Biochemist: The target is a HEPN domain-containing protein from Poribacteria bacterium, possibly just one domain of it.

Target sequence: MMLTWQQWMNKSQASMTAARNSLMAEDLAAAVSRAYFAAFQAVTGILIKRGDKPNPATGNWGHTGTQNQFTVLIRQIRSKQRRLRQARQHFRNLYLARPYADYGDDSIFTTNTVEQLVRQAGQVVSLMQRLIEDGDI

Starting minibinder: SIRAEIEAMTLPQLFLALILAISNLAAAIADEGAKFDSDEDKKENRKKIKDLIEAIKMLIDEIIKQLQ

Computed backbone of the complex, before any changes:
């Protein structure tokens, strides 16, 4: 089933709330996982709003594919270039951390590292919302 | 302090922090070759690069110390 871009953005907001709640509960692996999904879902929403067609079997581009598609997309947006490059870096950091949250021992995380990652996810999600609000997508 | 935080990390925590710092540095270096909107943004990016290099050195030093 294909989700709309609005549904992806809504999922992103829910994931962001879950990430912050997990961090407050000191569940560091859950916080990283939810933070990554928040960013992934927001970027997926932007790609769909742009009119890009995802893999019809999954409704998205997968973890690596979404990273690649976001890189292509930000080259095409004329405004907010520094913030978009920063968001790409933040999304990449979350992507690199994600496997450790999903499959590894959560002792690899410190509270300070996870606070940084959750904050970075919030910045990615906020920027995706602003692209929509400002008509850049 | 950053040094105190690094000295408190375990080896797995140090390697993750290092991976993220290297990722951030690569992105900042790529930005250095790109067009900046202002001289202030260019100076900010060069400060970021300097800070990341220093953090990476501290991470590597601590990793080496713990492997001894």
């Amino acid at each position: 089933m294909m989700l709309t871009w609005q549904q992806w953005m809504n999922k992103s907001q829910a994931s962001m709330t879950a990430a912050r709640n997990s961090l407050m509960a000191e569940d560091l692996a859950a916080a990283v996982s939810r933070a990554y999904f928040a960013a992934f879902q927001a970027v997926t929403g932007i790609l769909i709003k742009r009119g890009d067609k995802p893999n019809p079997a999954t409704g998205n581009w997968g973890h690596t594919g979404t990273q690649n598609q976001f890189t292509v997309l930000i080259r095409q947006i004329r405004s907010k270039q520094r913030r978009l490059r920063q968001a790409r870096q933040h999304f990449r950091n979350l992507y690199l951390a994600r496997p450790y949250a999903d499959y590894g021992d959560d002792s690899i995380f410190t509270t300070n590292t996870v606070e940084q990652l959750v904050r970075q996810a919030g910045q990615v999600v906020s920027l995706m919302q602003r692209l929509i609000e400002d008509g850049d997508i | 302090s950053i040094r105190a935080e690094i000295e408190a990390m375990t080896l797995p925590q140090l390697f993750l922090a290092l991976i993220l710092a290297i990722s951030n540095l690569a992105a900042a270096i790529a930005d250095e070759g790109a067009k900046f909107d202002s001289d202030e943004d260019k100076k900010e990016n060069r400060k970021k690069i300097k800070d990341l290099i220093e953090a990476i050195k501290m991470l590597i030093d601590e990793i080496i110390k713990q492997l001894q």

Structural biologist: All structures and changes in binding discussed here are computed predictions rather than experimental observations.

Biochemist: The first trial is L16->D, in the binder's second helix, where the leucine rests against target Y100, I108 and F109. What happens?

Structural biologist: The predicted effect is strongly negative, and the binder can no longer be placed reliably on the target. Those neighbors form a hydrophobic patch, and burying a carboxylate there probably costs water contacts that nothing replaces.

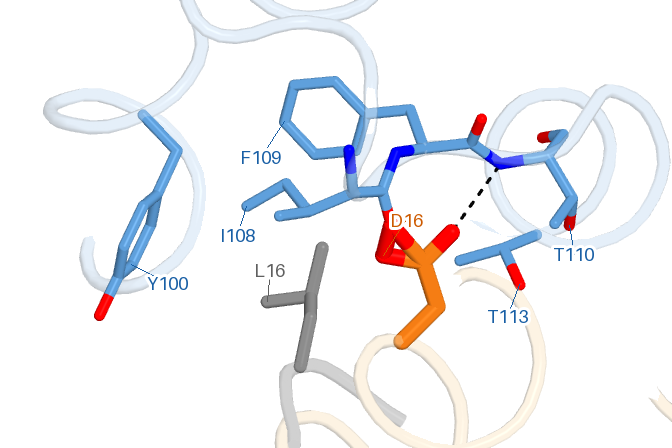
L16->D near target Y100, I108 and F109, with the old side chain in gray, the new one in orange and target residues in blue. Here and below, any dashes link polar atoms that lie close in one sampled model; the text follows the consensus of the predictions, so the two can differ.

Biochemist: And Q13->M, on the same helix? The glutamine hydrogen-bonds to the target backbone at S107 and F109, and lies against I108 and T110.

Structural biologist: It ranks worse than the starting design, with an uncertain binding position. Methionine has similar reach but lacks the amide, so it presumably leaves those backbone groups without a partner.

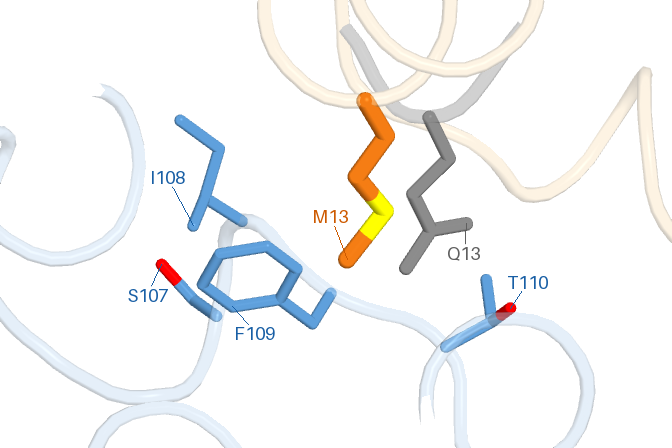
Q13->M beside target S107, I108, F109 and T110.

Biochemist: In the first helix, binder E5 hydrogen-bonds to target N112. What does E5->Q do?

Structural biologist: The ranking is essentially unchanged, so the starting design remains the running best. Glutamine keeps the bond, which suggests the charge is dispensable. A salt bridge also appears between binder E44 and target R82, without evident benefit.

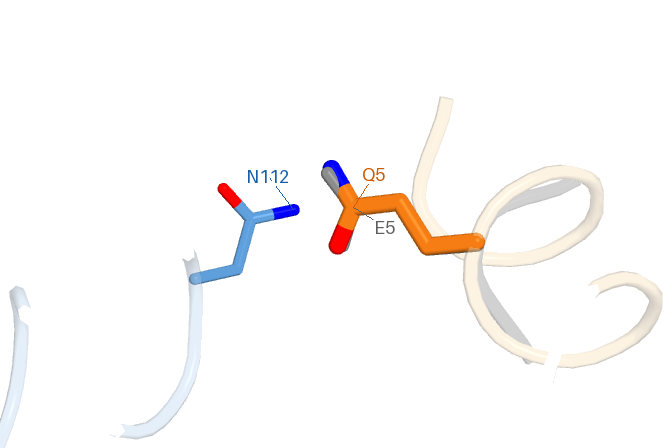
E5->Q next to target N112.

Biochemist: Next is L20->N, in the second helix, where the leucine leans on target N93.

Structural biologist: That ranks far worse, and no dependable complex emerges. Pairing two asparagines may sound attractive, but target L96 and L117 are also nearby, and a short polar group is probably a poor cover for them.

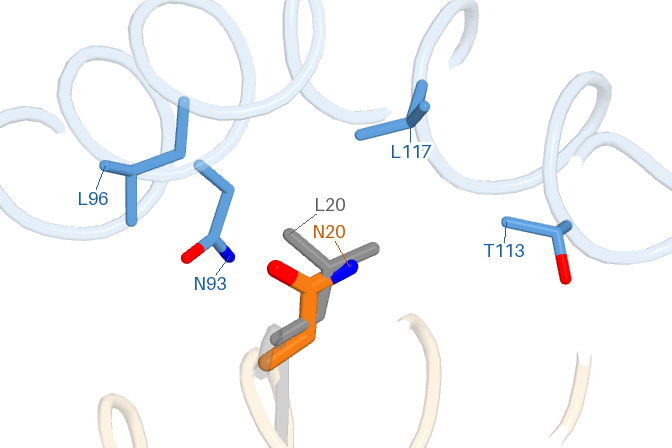
L20->N among target N93, L96, T113 and L117.

Biochemist: One turn along, binder N24 touches target Q89 and hydrogen-bonds to both Q89 and N93. How does N24->H fare?

Structural biologist: The predicted effect is again strongly negative, with the docking left in doubt. Histidine can form hydrogen bonds too, but its larger ring likely cannot reproduce the geometry of a compact amide between these two partners.

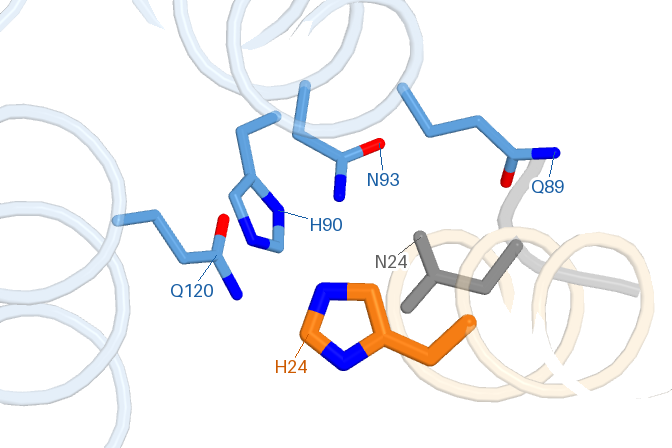
N24->H near target Q89, H90 and N93.

Biochemist: What about L20->F, replacing that same leucine against target N93?

Structural biologist: It ranks worse, though the drop is smaller than with asparagine, and its placement is also unreliable. Together, the two trials suggest that hydrophobic character matters here but that shape does too, with a rigid ring fitting less well than leucine.

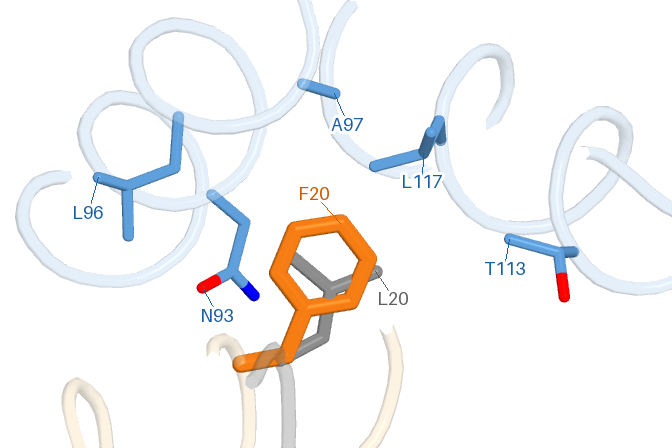
L20->F surrounded by target N93, L96, A97, T113 and L117.

Biochemist: Now Q13->Y with N24->M. These replace the amides that bond to the target's S107 and F109 backbone and to its Q89 and N93 side chains.

Structural biologist: The pair ranks far worse and yields no trustworthy arrangement. Losing both sets of hydrogen bonds is a plausible cause, although this trial cannot divide the damage between the mutations.

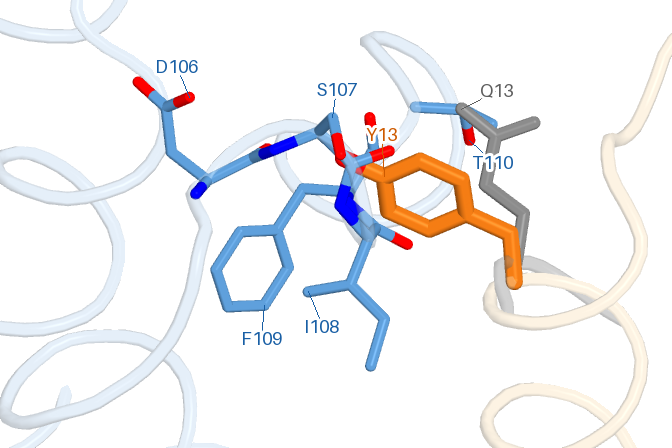
Q13->Y, with the variant laid onto the earlier design's pose, near target S107, I108, F109 and T110.

Biochemist: In the third helix, binder K48 only grazes target Q89. What comes of K48->Y?

Structural biologist: The predicted effect is positive, and this becomes the running best. The tyrosine itself has no persistent contact with the target. Elsewhere, binder L20 gains contact with target L96, and binder D37 and E44 form salt bridges with target R85 and R82, respectively, while binder S23 loses its hydrogen bond to target N93. The benefit may be indirect, through the seating of the helices or one less positive charge near the target's arginines, but the contacts don't settle it.

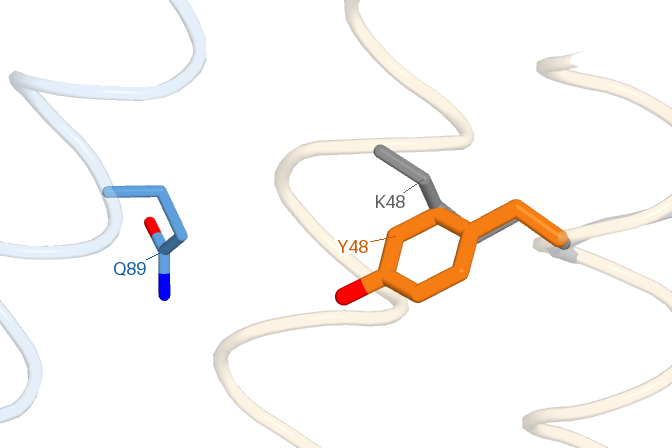
K48->Y with target Q89.

Biochemist: On that background come A17->P and I19->Q, both in the second helix. The alanine makes no lasting target contact, and the isoleucine just brushes target Y100.

Structural biologist: This ranks better, and both mutations are carried forward. Binder Q19 now hydrogen-bonds to target Y100, and P17 lightly touches target T113. Binder L16 also gains contact with target A97, though the bridge from binder D37 to target R85 disappears. Giving the tyrosine a polar partner could explain the gain, but proline, which often bends a helix, might also adjust the fit. Neither is tested alone.

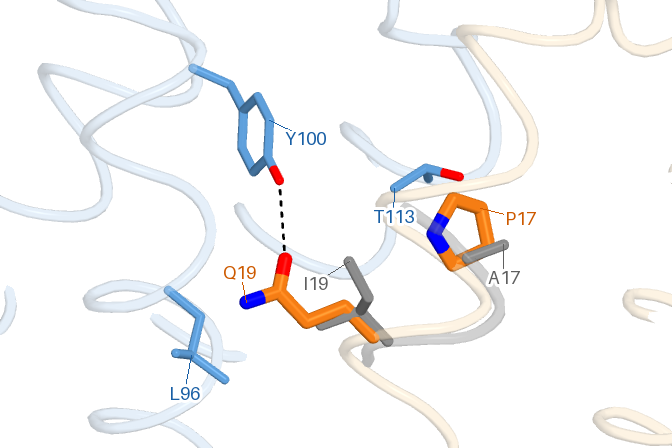
I19->Q and A17->P near target L96, Y100 and T113.

Biochemist: What about E5->Q with Q13->L? Binder E5 touches and hydrogen-bonds to target N112, while Q13 still bonds to the target backbone at S107 and F109.

Structural biologist: The predicted effect is strongly negative, leaving the binder's position unresolved. Since E5->Q was neutral on the starting design, suspicion falls on Q13->L. Like methionine, leucine has no side-chain group able to make those backbone bonds.

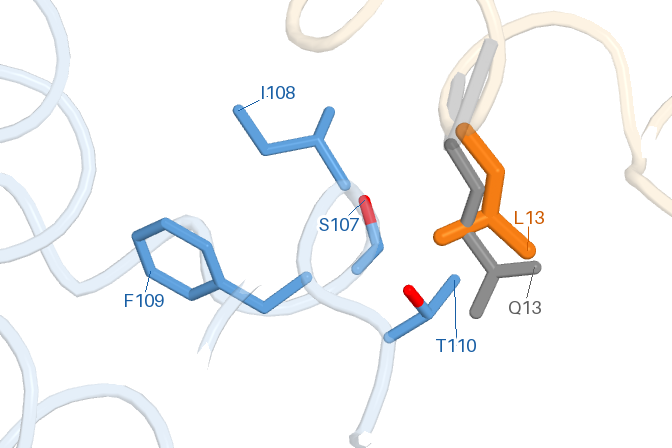
Q13->L beside target S107, I108, F109 and T110.

Biochemist: Then L16->F with E44->F. The binder's leucine sits against target A97, Y100 and F109, and its glutamate, in the third helix, is only marginally in contact with target R82.

Structural biologist: They rank far worse than the running best, with no credible docking. A ring at position 16 may crowd its patch, and one at 44 removes a negative charge near an arginine. Either could be responsible.

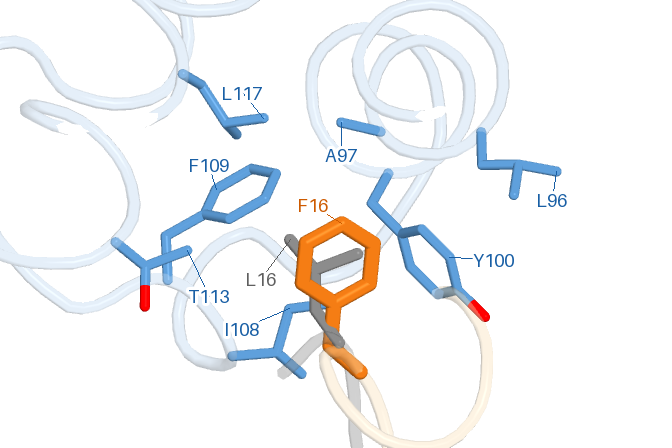
L16->F among target L96, A97, Y100, F109 and T113.

Biochemist: Binder F36, in the loop between the second and third helices, lies against target R85. How does F36->D do?

Structural biologist: It ranks better and becomes the running best. The aspartate forms a salt bridge with target R85, and binder D37 regains its own bridge to that arginine. Binder Q13 also gains contact with target F109, and S23 a backbone hydrogen bond with target Q89. This arginine-rich surface seems to suit a complementary charge more than an aromatic ring.

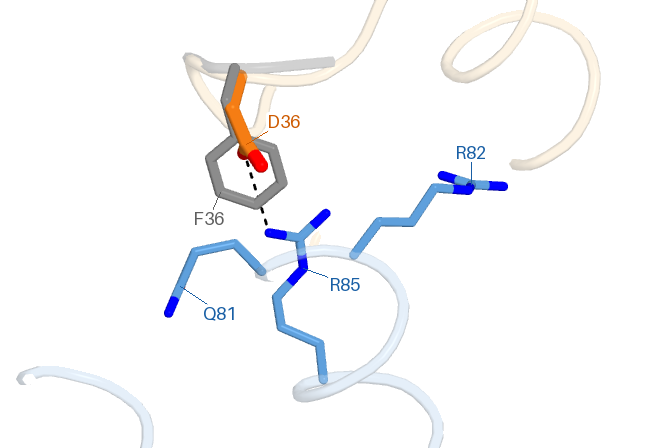
F36->D near target Q81, R82 and R85.

Biochemist: And L16->M? The leucine now nestles among target A97, Y100, F109 and T113.

Structural biologist: Here the predicted effect is negative. Methionine keeps A97 and Y100 but loses F109 and T113. Binder Q13 also stops resting against target F109, and binder L20 against target L96. Considering the aspartate and phenylalanine trials too, I infer that this site prefers leucine's branched shape as well as its hydrophobicity.

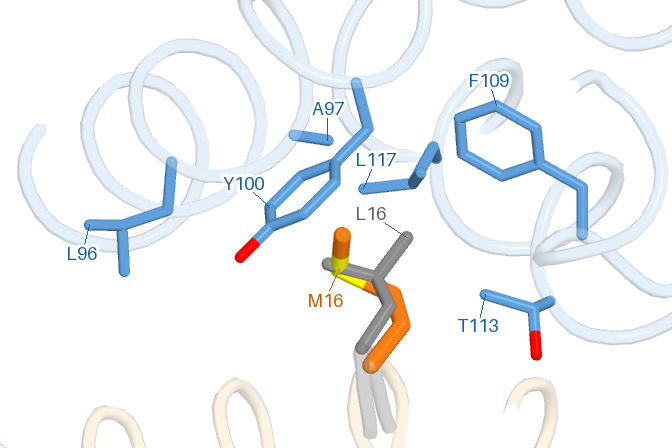
L16->M among target A97, Y100, F109 and T113.

Biochemist: Next, E5->D with F15->I. Binder E5 hydrogen-bonds to target N112, and F15, in the second helix, skims target Y100.

Structural biologist: The predicted effect is negligible, and neither is kept. The shorter aspartate only just reaches N112, the isoleucine still skims Y100, and binder D31 loses a salt bridge with target R88. Those bonds appear dispensable, unless the two mutations offset each other.

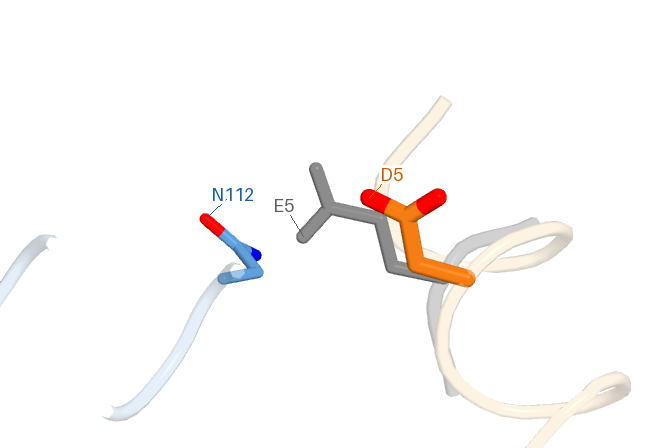
E5->D next to target N112.

Biochemist: What of A27->I with E44->D? Binder A27, in the second helix, sits against target Q89, and E44 forms a salt bridge with target R82.

Structural biologist: The combination ranks worse. Isoleucine touches both Q89 and R92 of the target, while the aspartate is left with only a glancing contact to R82. Bonding around target Q89 is rearranged: binder S23 loses its hydrogen bonds to it, N24 trades its existing bond for a backbone one, and Y48 gains one. Extra bulk at 27 may disturb that network, but the lost salt bridge could matter as well.

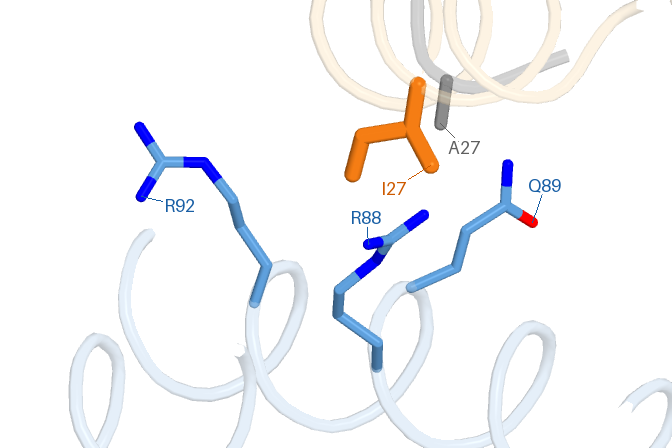
A27->I near target R88, Q89 and R92.

Biochemist: In the third helix, binder D41 lies against target R82 and forms a salt bridge with it. What does D41->E do?

Structural biologist: It ranks about the same, so aspartate stays. Glutamate keeps the contact but loses the bridge, perhaps at little cost because binder D37 and E44 also pair with that arginine.

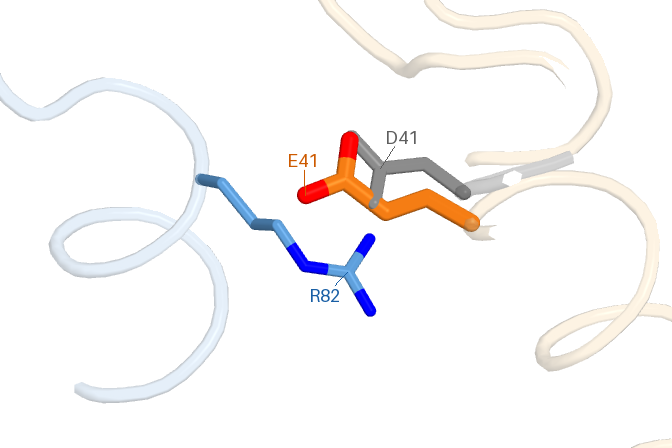
D41->E beside target R82.

Biochemist: Which design is best overall?

Structural biologist: The one carrying A17->P, I19->Q, F36->D and K48->Y. It ranks far better than the start, and its interface is predicted with confidence.

Final minibinder: SIRAEIEAMTLPQLFLPLQLAISNLAAAIADEGAKDDSDEDKKENRKYIKDLIEAIKMLIDEIIKQLQ

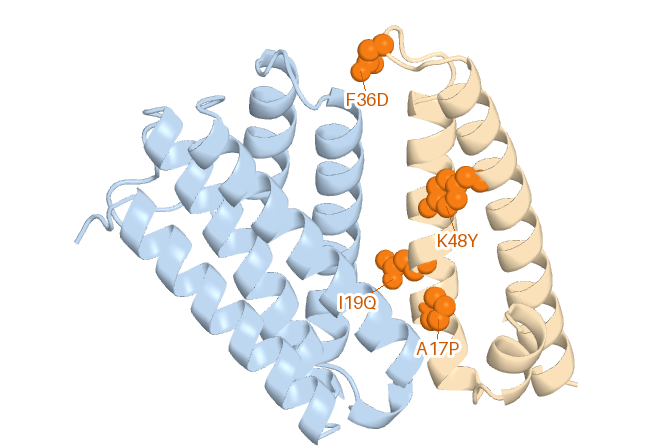
The whole final complex, with the target in pale blue, the binder in pale orange and side chains that differ from the start as orange spheres.

Biochemist: So what does this target want from a binder?

Structural biologist: The predictions favor a second helix that combines well-placed amides with leucines. Binder Q13 bonds to the target backbone at S107 and F109, and N24 to target Q89 and N93. Between them, L16 fits among target A97, Y100, F109 and T113, and L20 against N93 and L96. Every variant that replaces one of these binder residues ranks worse, so avoid trading the amides for hydrophobic or aromatic groups, or making the leucines polar, aromatic or unbranched.

Around that core, the predictions favor Q19 beside target Y100, at least when paired with P17, and tyrosine at 48, apparently for indirect reasons. Small residues at binder 23 and 27 sit well against target Q89, though the evidence against bulk at 27 comes from a paired mutation. Binder position 5 is tolerant among the polar residues tried, and 41 accepts either acid.

Finally, the target's R82, R85 and R88 are met by acidic side chains at binder 31, 36, 37, 41 and 44. Some of those salt bridges can be lost at little predicted cost, but at position 36 the predictions plainly favor aspartate over an aromatic ring.